# Changing an antibody against an Aquibium DUF982 protein

The starting design is an antibody Fv that sits across several loops of its target, a DUF982 domain-containing protein from Aquibium.

Target sequence: MAKEFEQAVVIDGPVGQVEVATARQAYDVLSDPAWPDRGPAHEEAVETALKVLDGHRSTVDAYDTFLRAAKEAGNLVE

Starting design: VH: EVQLQQSGAELVRPGASVKLSCTASGFTFTSHQMHWVKQRPEQGLEWIGRIYPKDDITRYAPKFQDKATITADTSSNTAYLQLSSLTSEDTAVYYCTRLQRRGGFRFDYWGQGTTLTVSS VL: DIQMTQTTSSLSASLGDRVTISCRASQDVHKFLNWYQQKPDGTVKLLIYYASSLQSGVPSRFSGSGSGTDYSLTISNLEQEDIATYFCQQSLQSPKTFGGGTKLEIK

Computed backbone of the complex, before any changes:
Amino acid sequence: MAKEFEQAVVIDGPVGQVEVATARQAYDVLSDPAWPDRGPAHEEAVETALKVLDGHRSTVDAYDTFLRAAKEAGNLVE
Amino acid sequence: EVQLQQSGAELVRPGASVKLSCTASGFTFTSHQMHWVKQRPEQGLEWIGRIYPKDDITRYAPKFQDKATITADTSSNTAYLQLSSLTSEDTAVYYCTRLQRRGGFRFDYWGQGTTLTVSS
Amino acid sequence: DIQMTQTTSSLSASLGDRVTISCRASQDVHKFLNWYQQKPDGTVKLLIYYASSLQSGVPSRFSGSGSGTDYSLTISNLEQEDIATYFCQQSLQSPKTFGGGTKLEIK
């Protein structure tokens, strides 16, 4: 019952690329203390992912906010 | 081979503005953030800010927010650093550098540096 | 801001020596710690990234170690070309910050 994105987001991590395809995976990488260059987009993405996991927001919202957080951090693979 | 070629030395008066350039070759310019670093004589390195040429999004260190403007021109593979309201505190060497993010964020190639002297 | 401290500002050593340069972060940087060499002519190059990974083209006598807040650069078998200033830098958060540098001289 993972809440899957329609399209995975790929980010660059220190040991290789990480594919993020669910709200759970998004929350896990955003919550890692090593997430770089945190800012307002990161804060919104964390909150949104939690609300998706609680059944209160859509996976589209988690995808959109996660994408913005990755752009803010500069680790988005496009 | 990756190269970052910076513009030549500048001698300017206090109160003026200057625009320094950094021309990239040997890689896809829109694929990497371009960063600027200041070094005053006998001092350490200070991060000024960066631009991602693909989307023109910038970020600045707080102390440079009102001093520096970073731009990029993807048609010429050139990043620019504009410094305004120059004072003697702006006398320094300015480096451009490229961010590599795969395997950890790092500055893997540096320009040769541009010396700016602000003198009355 | 994350502050980076290199308490040794200059260091003298002999050819063939092993030297260690220390760097401390004001908070955990989770191995997002790089080392740069600046030659006397101003040329800057990357030596070590992610605490211990050797940049391509850098001699293996350079090595890095550390975690958390404490990191070090070690130069084995010191050579004349190693006369330079060495800077640590954290790459975890903006603003990216550098240590004050350690100038290495040969006796």
């Amino acid at each position: 019952m993972a809440k899957e994105f329609e399209q995975a987001v790929v980010i660059d991590g220190p040991v290789g690329q990480v594919e993020v395809a669910t709200a759970r995976q998004a929350y896990d990488v955003l919550s890692d203390p090593a997430w770089p260059d945190r800012g307002p987009a990161h804060e919104e993405a964390v909150e949104t992912a939690l609300k998706v996991l609680d059944g209160h927001r859509s996976t589209v919202d988690a995808y959109d906010t996660f994408l913005r957080a990755a752009k803010e951090a500069g680790n988005l693979v496009e | 081979e990756v190269q970052l070629q910076q513009s030549g030395a500048e001698l300017v008066r206090p109160g003026a503005s200057v625009k320094l350039s950094c021309t990239a070759s040997g890689f896809t310019f829109t694929s990497h953030q371009m960063h600027w670093v200041k070094q005053r004589p006998e001092q350490g390195l200070e991060w000024i800010g960066r631009i991602y040429p693909k989307d023109d999004i910038t970020r600045y260190a707080p102390k440079f927010q009102d001093k520096a403007t970073i731009t990029a021109d993807t048609s010429s593979n050139t990043a620019y650093l504009q410094l305004s309201s120059l004072t003697s505190e702006d006398t320094a060497v300015y480096y451009c550098t490229r961010l590599q993010r795969r395997g950890g964020f790092r500055f893997d190639y540096w320009g040769q540096g541009t010396t700016l002297t602000v003198s009355s | 801001d994350i502050q980076m401290t290199q308490t040794t500002s200059s260091l003298s050593a002999s050819l063939g020596d092993r030297v260690t340069i220390s760097c401390r972060a004001s908070q955990d940087v989770h191995k997002f710690l790089n080392w740069y060499q600046q030659k006397p002519d101003g040329t800057v190059k990357l030596l070590i990234y992610y605490a211990s990974s050797l940049q391509s083209g850098v001699p293996s006598r350079f090595s890095g170690s550390g975690s958390g807040t404490d990191y070090s650069l070690t130069i084995s078998n010191l050579e004349q070309e190693d006369i330079a200033t060495y800077f640590c830098q954290q790459s975890l958060q903006s603003p990216k910050t550098f240590g004050g540098g350690t100038k290495l001289e040969i006796k």

H: and L: mark the binder's heavy and light chains, each numbered sequentially rather than by an antibody scheme. Residues without a prefix belong to the target. Every structure and effect described here comes from computation, not experiment.

The light chain rests on Pro14, Pro33 and Ala34, and its CDR-L3 runs alongside Asp37 and Arg38. CDR-H3 reaches Asp12, Pro36 and the stretch from Gly74 to Leu76, while CDR-H2 meets Asp37 and Glu78. Each round alters the current lead, initially this design, and is compared with it.

## Round 1: H:K54P

Q: Which better describes the H:K54P variant: a stronger predicted binder than the current lead, or a weaker one?

A: A far weaker one. H:Lys54 in CDR-H2 lies against Glu78 and forms a salt bridge with it. The variant has no reliable pose, perhaps because proline removes the charge and constrains the backbone.

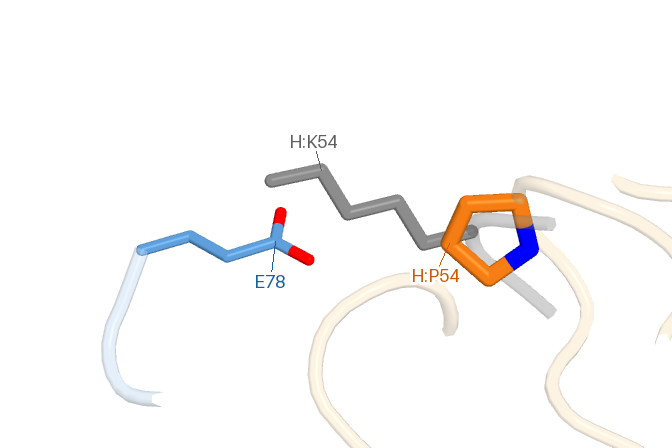
H:K54P near Glu78, with the old side chain gray, the new one orange and the target's residues blue. Throughout, dashed lines are the polar contacts of just the one model drawn; the discussion ignores those that don't recur across predictions.

## Round 2: H:R101H/L:Q93R

Q: Consider H:R101H/L:Q93R. Does it raise, lower or preserve predicted binding?

A: It lowers it sharply. H:Arg101 in CDR-H3 pairs with Asp12 and hydrogen-bonds to the Gly74 and Leu76 backbone, while L:Gln93 in CDR-L3 bonds to the Arg38 backbone. Histidine is shorter and mostly neutral, and the new arginine might repel Arg38. The variant's placement is uncertain, and either change could be responsible.

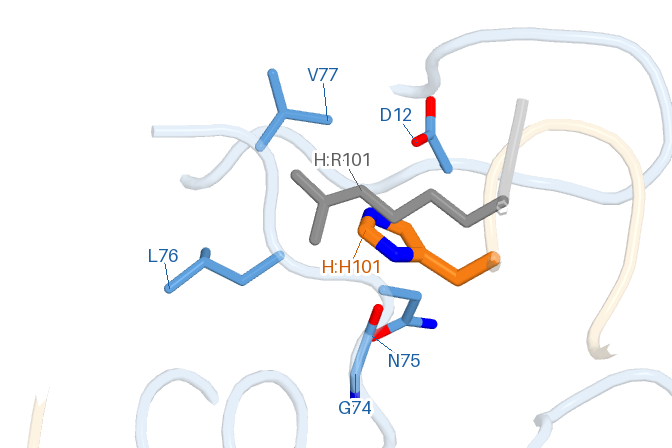
H:R101H with Asp12, Gly74, Asn75, Leu76 and Val77.

## Round 3: L:F32E

Q: Is L:F32E expected to keep, gain or lose binding?

A: It is likely to lose a great deal. L:Phe32 in CDR-L1 rests on Pro14. No convincing complex emerges with glutamate, whose charge probably suits that nonpolar ring poorly.

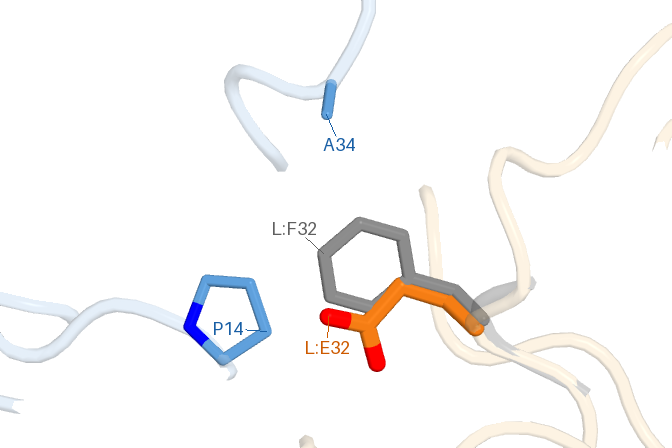
L:F32E, laid onto the earlier design's pose, with Pro14 and Ala34.

## Round 4: L:Y50I

Q: Could L:Y50I give the binder a tighter hold?

A: No, the predicted hold is much looser. L:Tyr50 in CDR-L2 also lies against Pro14, and the isoleucine variant finds no dependable fit. Proline often stacks well on aromatic faces, which a branched side chain may fail to replace.

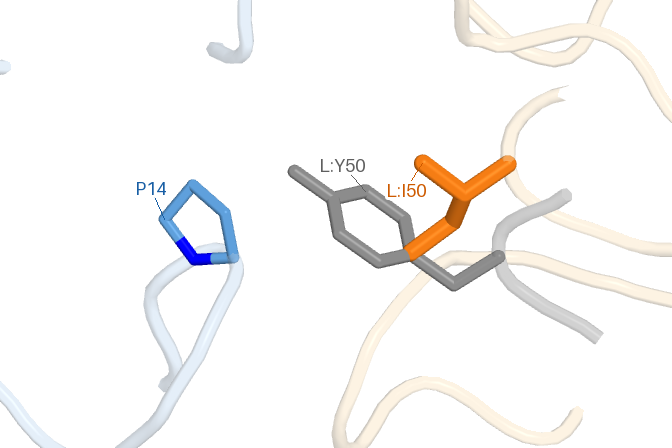
L:Y50I beside Pro14.

## Round 5: L:K96R

Q: If L:K96R were made, would predicted binding suffer?

A: Yes, badly. L:Lys96 in CDR-L3 forms a salt bridge with Asp37. Arginine keeps the charge, yet the variant cannot be placed with confidence. The contacts do not explain why.

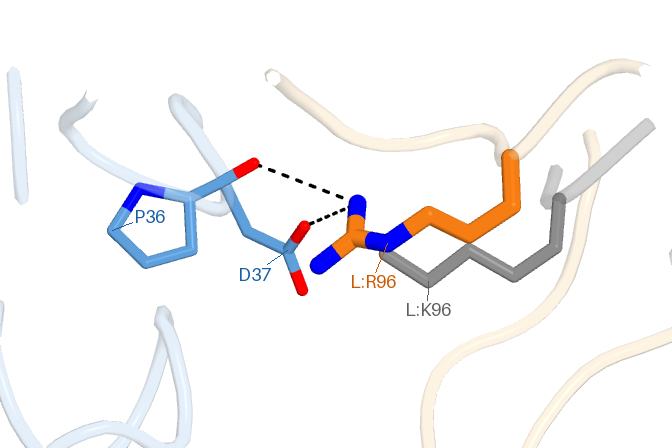
L:K96R with Pro36 and Asp37.

## Round 6: H:R50S/L:S94N

Q: Is H:R50S/L:S94N modelled as a stronger binder or a weaker one?

A: A much weaker one. H:Arg50 in CDR-H2 only grazes Glu72, while L:Ser94 in CDR-L3 hydrogen-bonds to Asp37 through both backbone and side chain. The new pose is unresolved. Asparagine may crowd Asp37, or losing a positive charge near acidic residues may hurt.

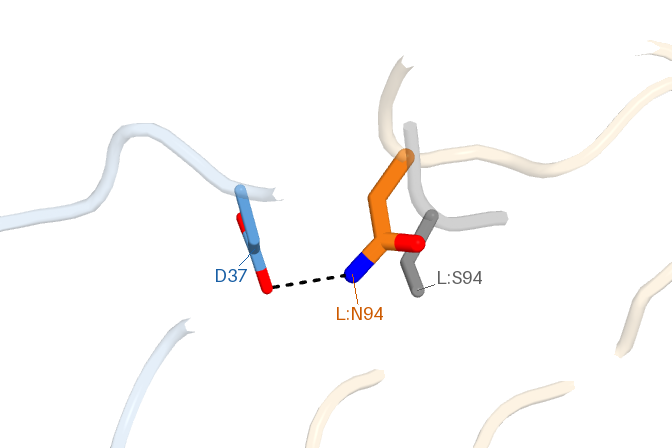
L:S94N beside Asp37.

## Round 7: L:L92P

Q: Take L:L92P. Does predicted binding rise, fall or stay level?

A: It falls steeply. L:Leu92 in CDR-L3 leans on Ala34 and shares a backbone hydrogen bond with Asp37. The variant has no trustworthy pose, and proline plausibly disturbs both that packing and the loop's shape.

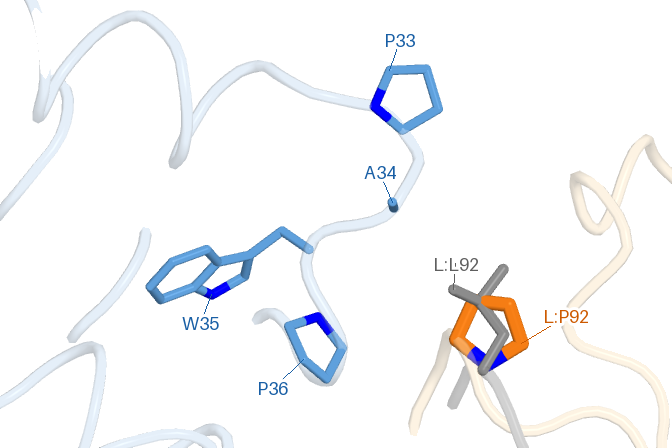
L:L92P with Pro33, Ala34, Trp35 and Pro36.

## Round 8: L:H30Y/L:L92R

Q: Should we expect L:H30Y/L:L92R to keep, gain or lose binding?

A: Expect a large loss. L:His30 in CDR-L1 covers Pro33 and Ala34, and L:Leu92 shares Ala34 with it. With a larger ring and a new charge at this patch, no clear binding arrangement appears. This round cannot separate their effects.

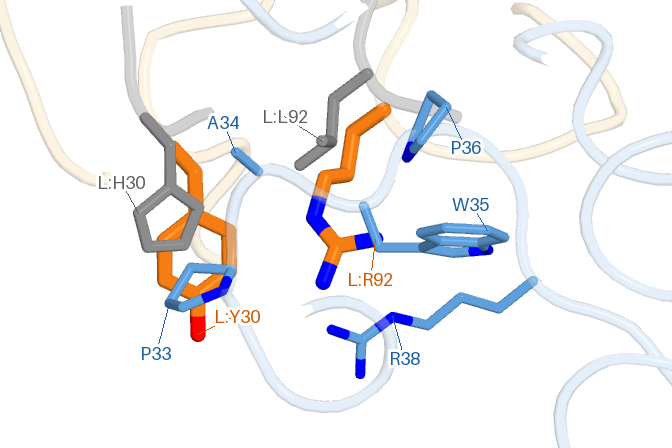
L:H30Y/L:L92R with Pro33, Ala34, Trp35, Pro36 and Arg38.

## Round 9: L:F32Y/L:L92Y

Q: Might L:F32Y/L:L92Y tighten the hold?

A: No, the computed hold is far looser. The changes add a hydroxyl to the ring on Pro14 and replace the leucine on Ala34 with a bulky aromatic. Crowding is possible, but the pose is too uncertain to tell.

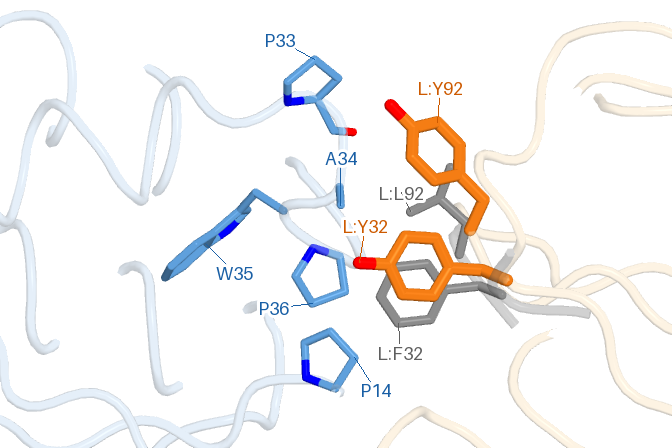
L:F32Y/L:L92Y, laid onto the earlier design's pose, with Pro14 and Pro33 through Pro36.

## Round 10: L:F32Y

Q: Would binding suffer with L:F32Y alone?

A: No, it is predicted to improve. Where phenylalanine met Pro14, L:Tyr32 lies against Ala34 and hydrogen-bonds to its backbone. Tyrosine seems to add a polar anchor while keeping the ring that glutamate lacks. This also implicates L:L92Y in the previous round's loss. L:F32Y joins the current lead.

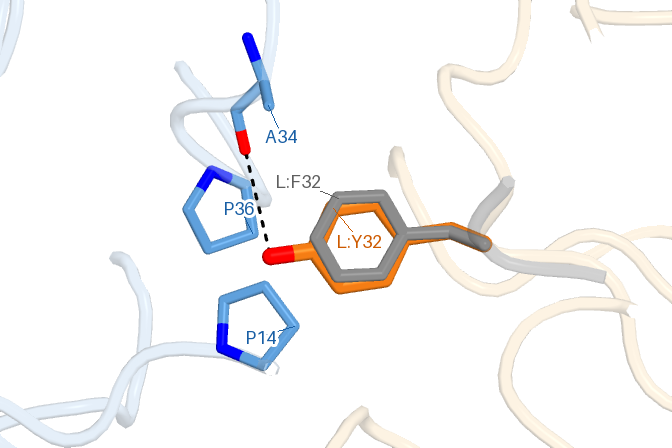
L:F32Y with Pro14, Ala34 and Pro36.

## Round 11: L:L92R

Q: Does L:L92R make a stronger or a weaker predicted binder?

A: A far weaker one, with no settled pose. Like proline and tyrosine, arginine may be a poor match for the space leucine fills against Ala34. It also brings positive charge toward Arg38.

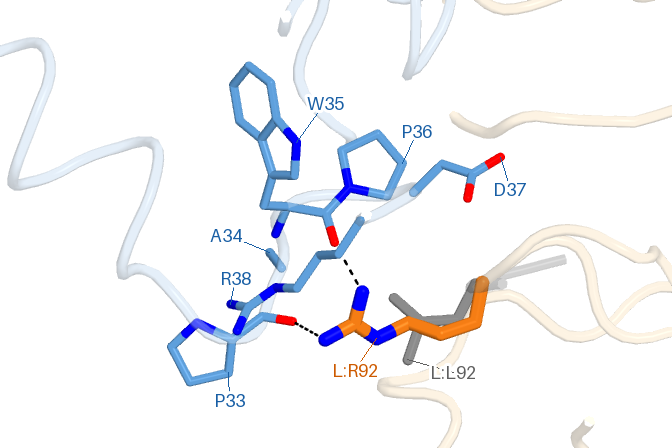
L:L92R with the loop from Pro33 to Arg38.

## Round 12: L:H30Y

Q: Consider L:H30Y alone. Does it raise, lower or preserve predicted binding?

A: It raises it. L:Tyr30 covers Pro33 and Ala34 just as histidine did, so no new partner explains the gain. The larger ring may simply fit this nonpolar patch better. The current lead now carries L:H30Y/L:F32Y.

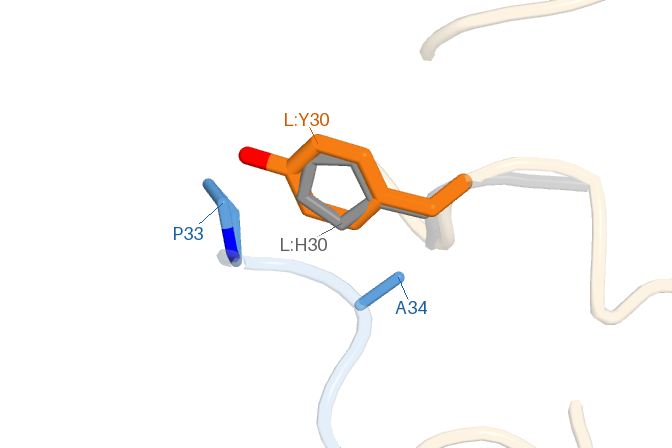
L:H30Y with Pro33 and Ala34.

## Round 13: L:S53R/L:K96Y

Q: Is L:S53R/L:K96Y likely to keep, gain or lose binding?

A: It is predicted to keep about the same binding. In CDR-L2, L:Arg53 hydrogen-bonds to the Pro14 backbone, where serine had no lasting contact. L:Tyr96 gives up lysine's salt bridge and only brushes Asp37. However, H:Arg50 and H:Arg59 now form salt bridges with Asp37, and L:Gln93 hydrogen-bonds to it, which may compensate. Neither change is kept.

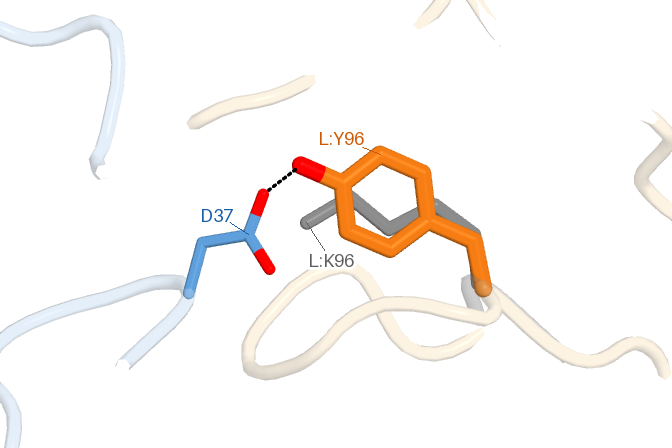
L:K96Y beside Asp37.

## Round 14: L:Q93Y

Q: Could L:Q93Y give a tighter hold?

A: No, a much looser one is predicted. L:Gln93 lies against Asp37 and bonds to the Arg38 backbone. With tyrosine, the binder's position is in doubt, possibly because a rigid ring cannot mimic the slim, flexible amide.

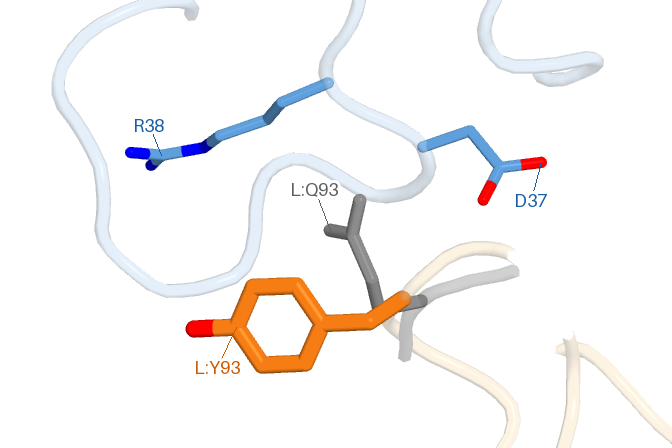
L:Q93Y with Asp37 and Arg38.

## Round 15: H:R59K/H:G103Y

Q: If H:R59K/H:G103Y were made, would binding suffer?

A: No, it is expected to hold steady. In CDR-H2, H:Lys59 trades arginine's hydrogen bonds to the Asp37 and Arg38 backbone for a salt bridge with Asp37. In CDR-H3, glycine hardly reaches Gly13 and Pro14, whereas H:Tyr103 settles on Val15 and Gly16. The effects may cancel, or both may be small. The current lead stands.

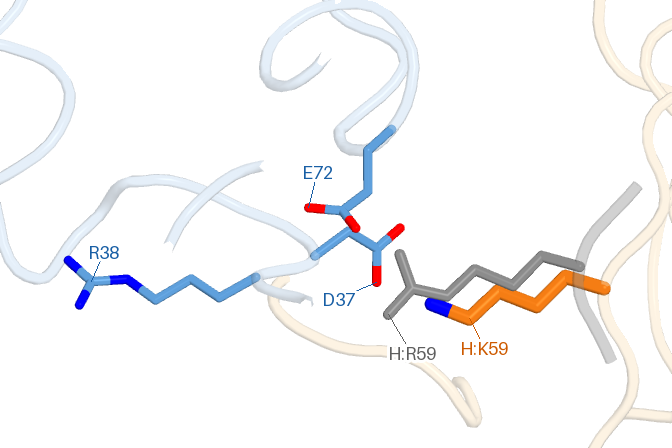
H:R59K with Asp37, Arg38 and Glu72.

## Round 16: L:L92R

Q: With L:Tyr30 and L:Tyr32 both present, is L:L92R a stronger or a weaker predicted binder?

A: A weaker one. L:Arg92 keeps the backbone bond to Asp37 and adds hydrogen bonds to the Pro33 and Trp35 backbone, but it sits close to the like charge of Arg38. Both it and L:Tyr30 lose their packing on Ala34, and H:Arg59 rearranges around Asp37. Repulsion and lost packing appear to outweigh the new bonds, so leucine stays.

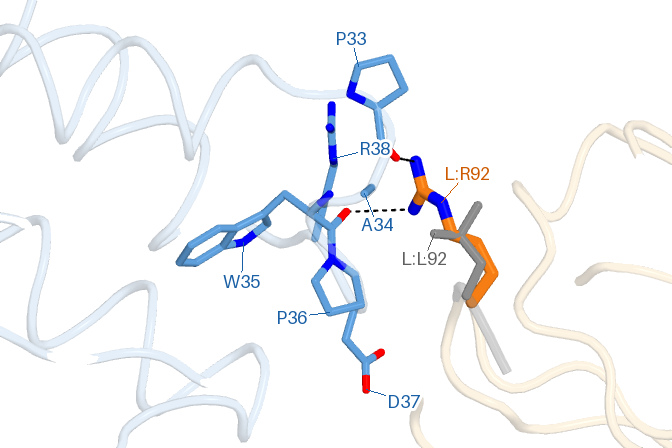
L:L92R with Pro33, Ala34, Trp35, Pro36, Asp37 and Arg38.

## Round 17: L:S53R

Q: Take L:S53R alone. Does predicted binding rise, fall or stay level?

A: It stays about level. Arginine again spans the gap that serine leaves to the Pro14 backbone, and H:Arg59 gains a salt bridge with Asp37. These additions bring no clear benefit, and the current lead is unchanged.

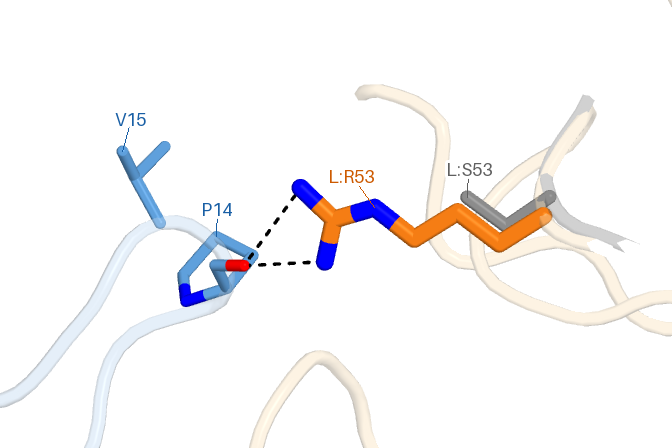
L:S53R with Pro14 and Val15.

## Round 18: H:G103Y/L:S53R

Q: Is H:G103Y/L:S53R expected to keep, gain or lose binding?

A: It is likely to gain. H:Tyr103 covers Val15 and Gly16, beyond glycine's reach, while L:Arg53 bonds to the Pro14 backbone. H:Arg59 adds its salt bridge with Asp37, and H:Arg101 loses its bond to Leu76. Since L:S53R alone is neutral, the tyrosine's packing probably matters, though it is never tested alone and may need its partner. Both changes are kept.

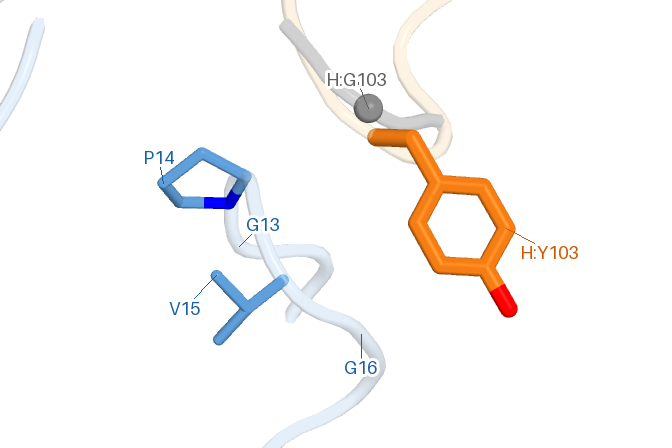
H:G103Y with Gly13, Pro14, Val15 and Gly16.

## The final design

The best design overall carries H:G103Y/L:H30Y/L:F32Y/L:S53R. It is predicted to bind far better than the start, and its interface is modelled with confidence.

Final sequence: VH: EVQLQQSGAELVRPGASVKLSCTASGFTFTSHQMHWVKQRPEQGLEWIGRIYPKDDITRYAPKFQDKATITADTSSNTAYLQLSSLTSEDTAVYYCTRLQRRYGFRFDYWGQGTTLTVSS VL: DIQMTQTTSSLSASLGDRVTISCRASQDVYKYLNWYQQKPDGTVKLLIYYASRLQSGVPSRFSGSGSGTDYSLTISNLEQEDIATYFCQQSLQSPKTFGGGTKLEIK

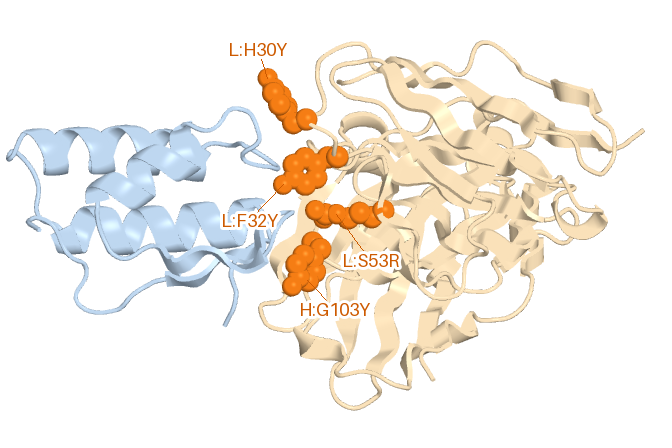
The whole final complex, with the target pale blue, the binder pale orange and the side chains that differ from the start as orange spheres.

## What this target wants

The predictions favor aromatic rings on the target's small nonpolar patches: L:Tyr30 on Pro33 and Ala34, L:Tyr50 on Pro14, and H:Tyr103, accompanied by L:Arg53, on Val15 and Gly16. They also favor L:Tyr32, although its Ala34 contact is not prominent in the final model. H:Phe105, never varied, covers Pro36, Gly74 and Asn75.

The target's acidic residues are met by positive side chains: H:Lys54 at Glu78, H:Arg101 and H:Arg102 at Asp12, and H:Arg59 and L:Lys96 at Asp37. The L:Lys96 bridge looks replaceable when other partners take up Asp37. Along the same target loop, the models favor leaving nonpolar L:Leu92 and polar L:Gln93 and L:Ser94 in place.

The predictions disfavor proline at H:54 or L:92, glutamate at L:32, isoleucine at L:50, tyrosine at L:93 and probably L:92, and arginine at L:92 or L:96. New hydrogen bonds are no guarantee of a predicted gain, especially if they cost packing or place a positive charge beside Arg38.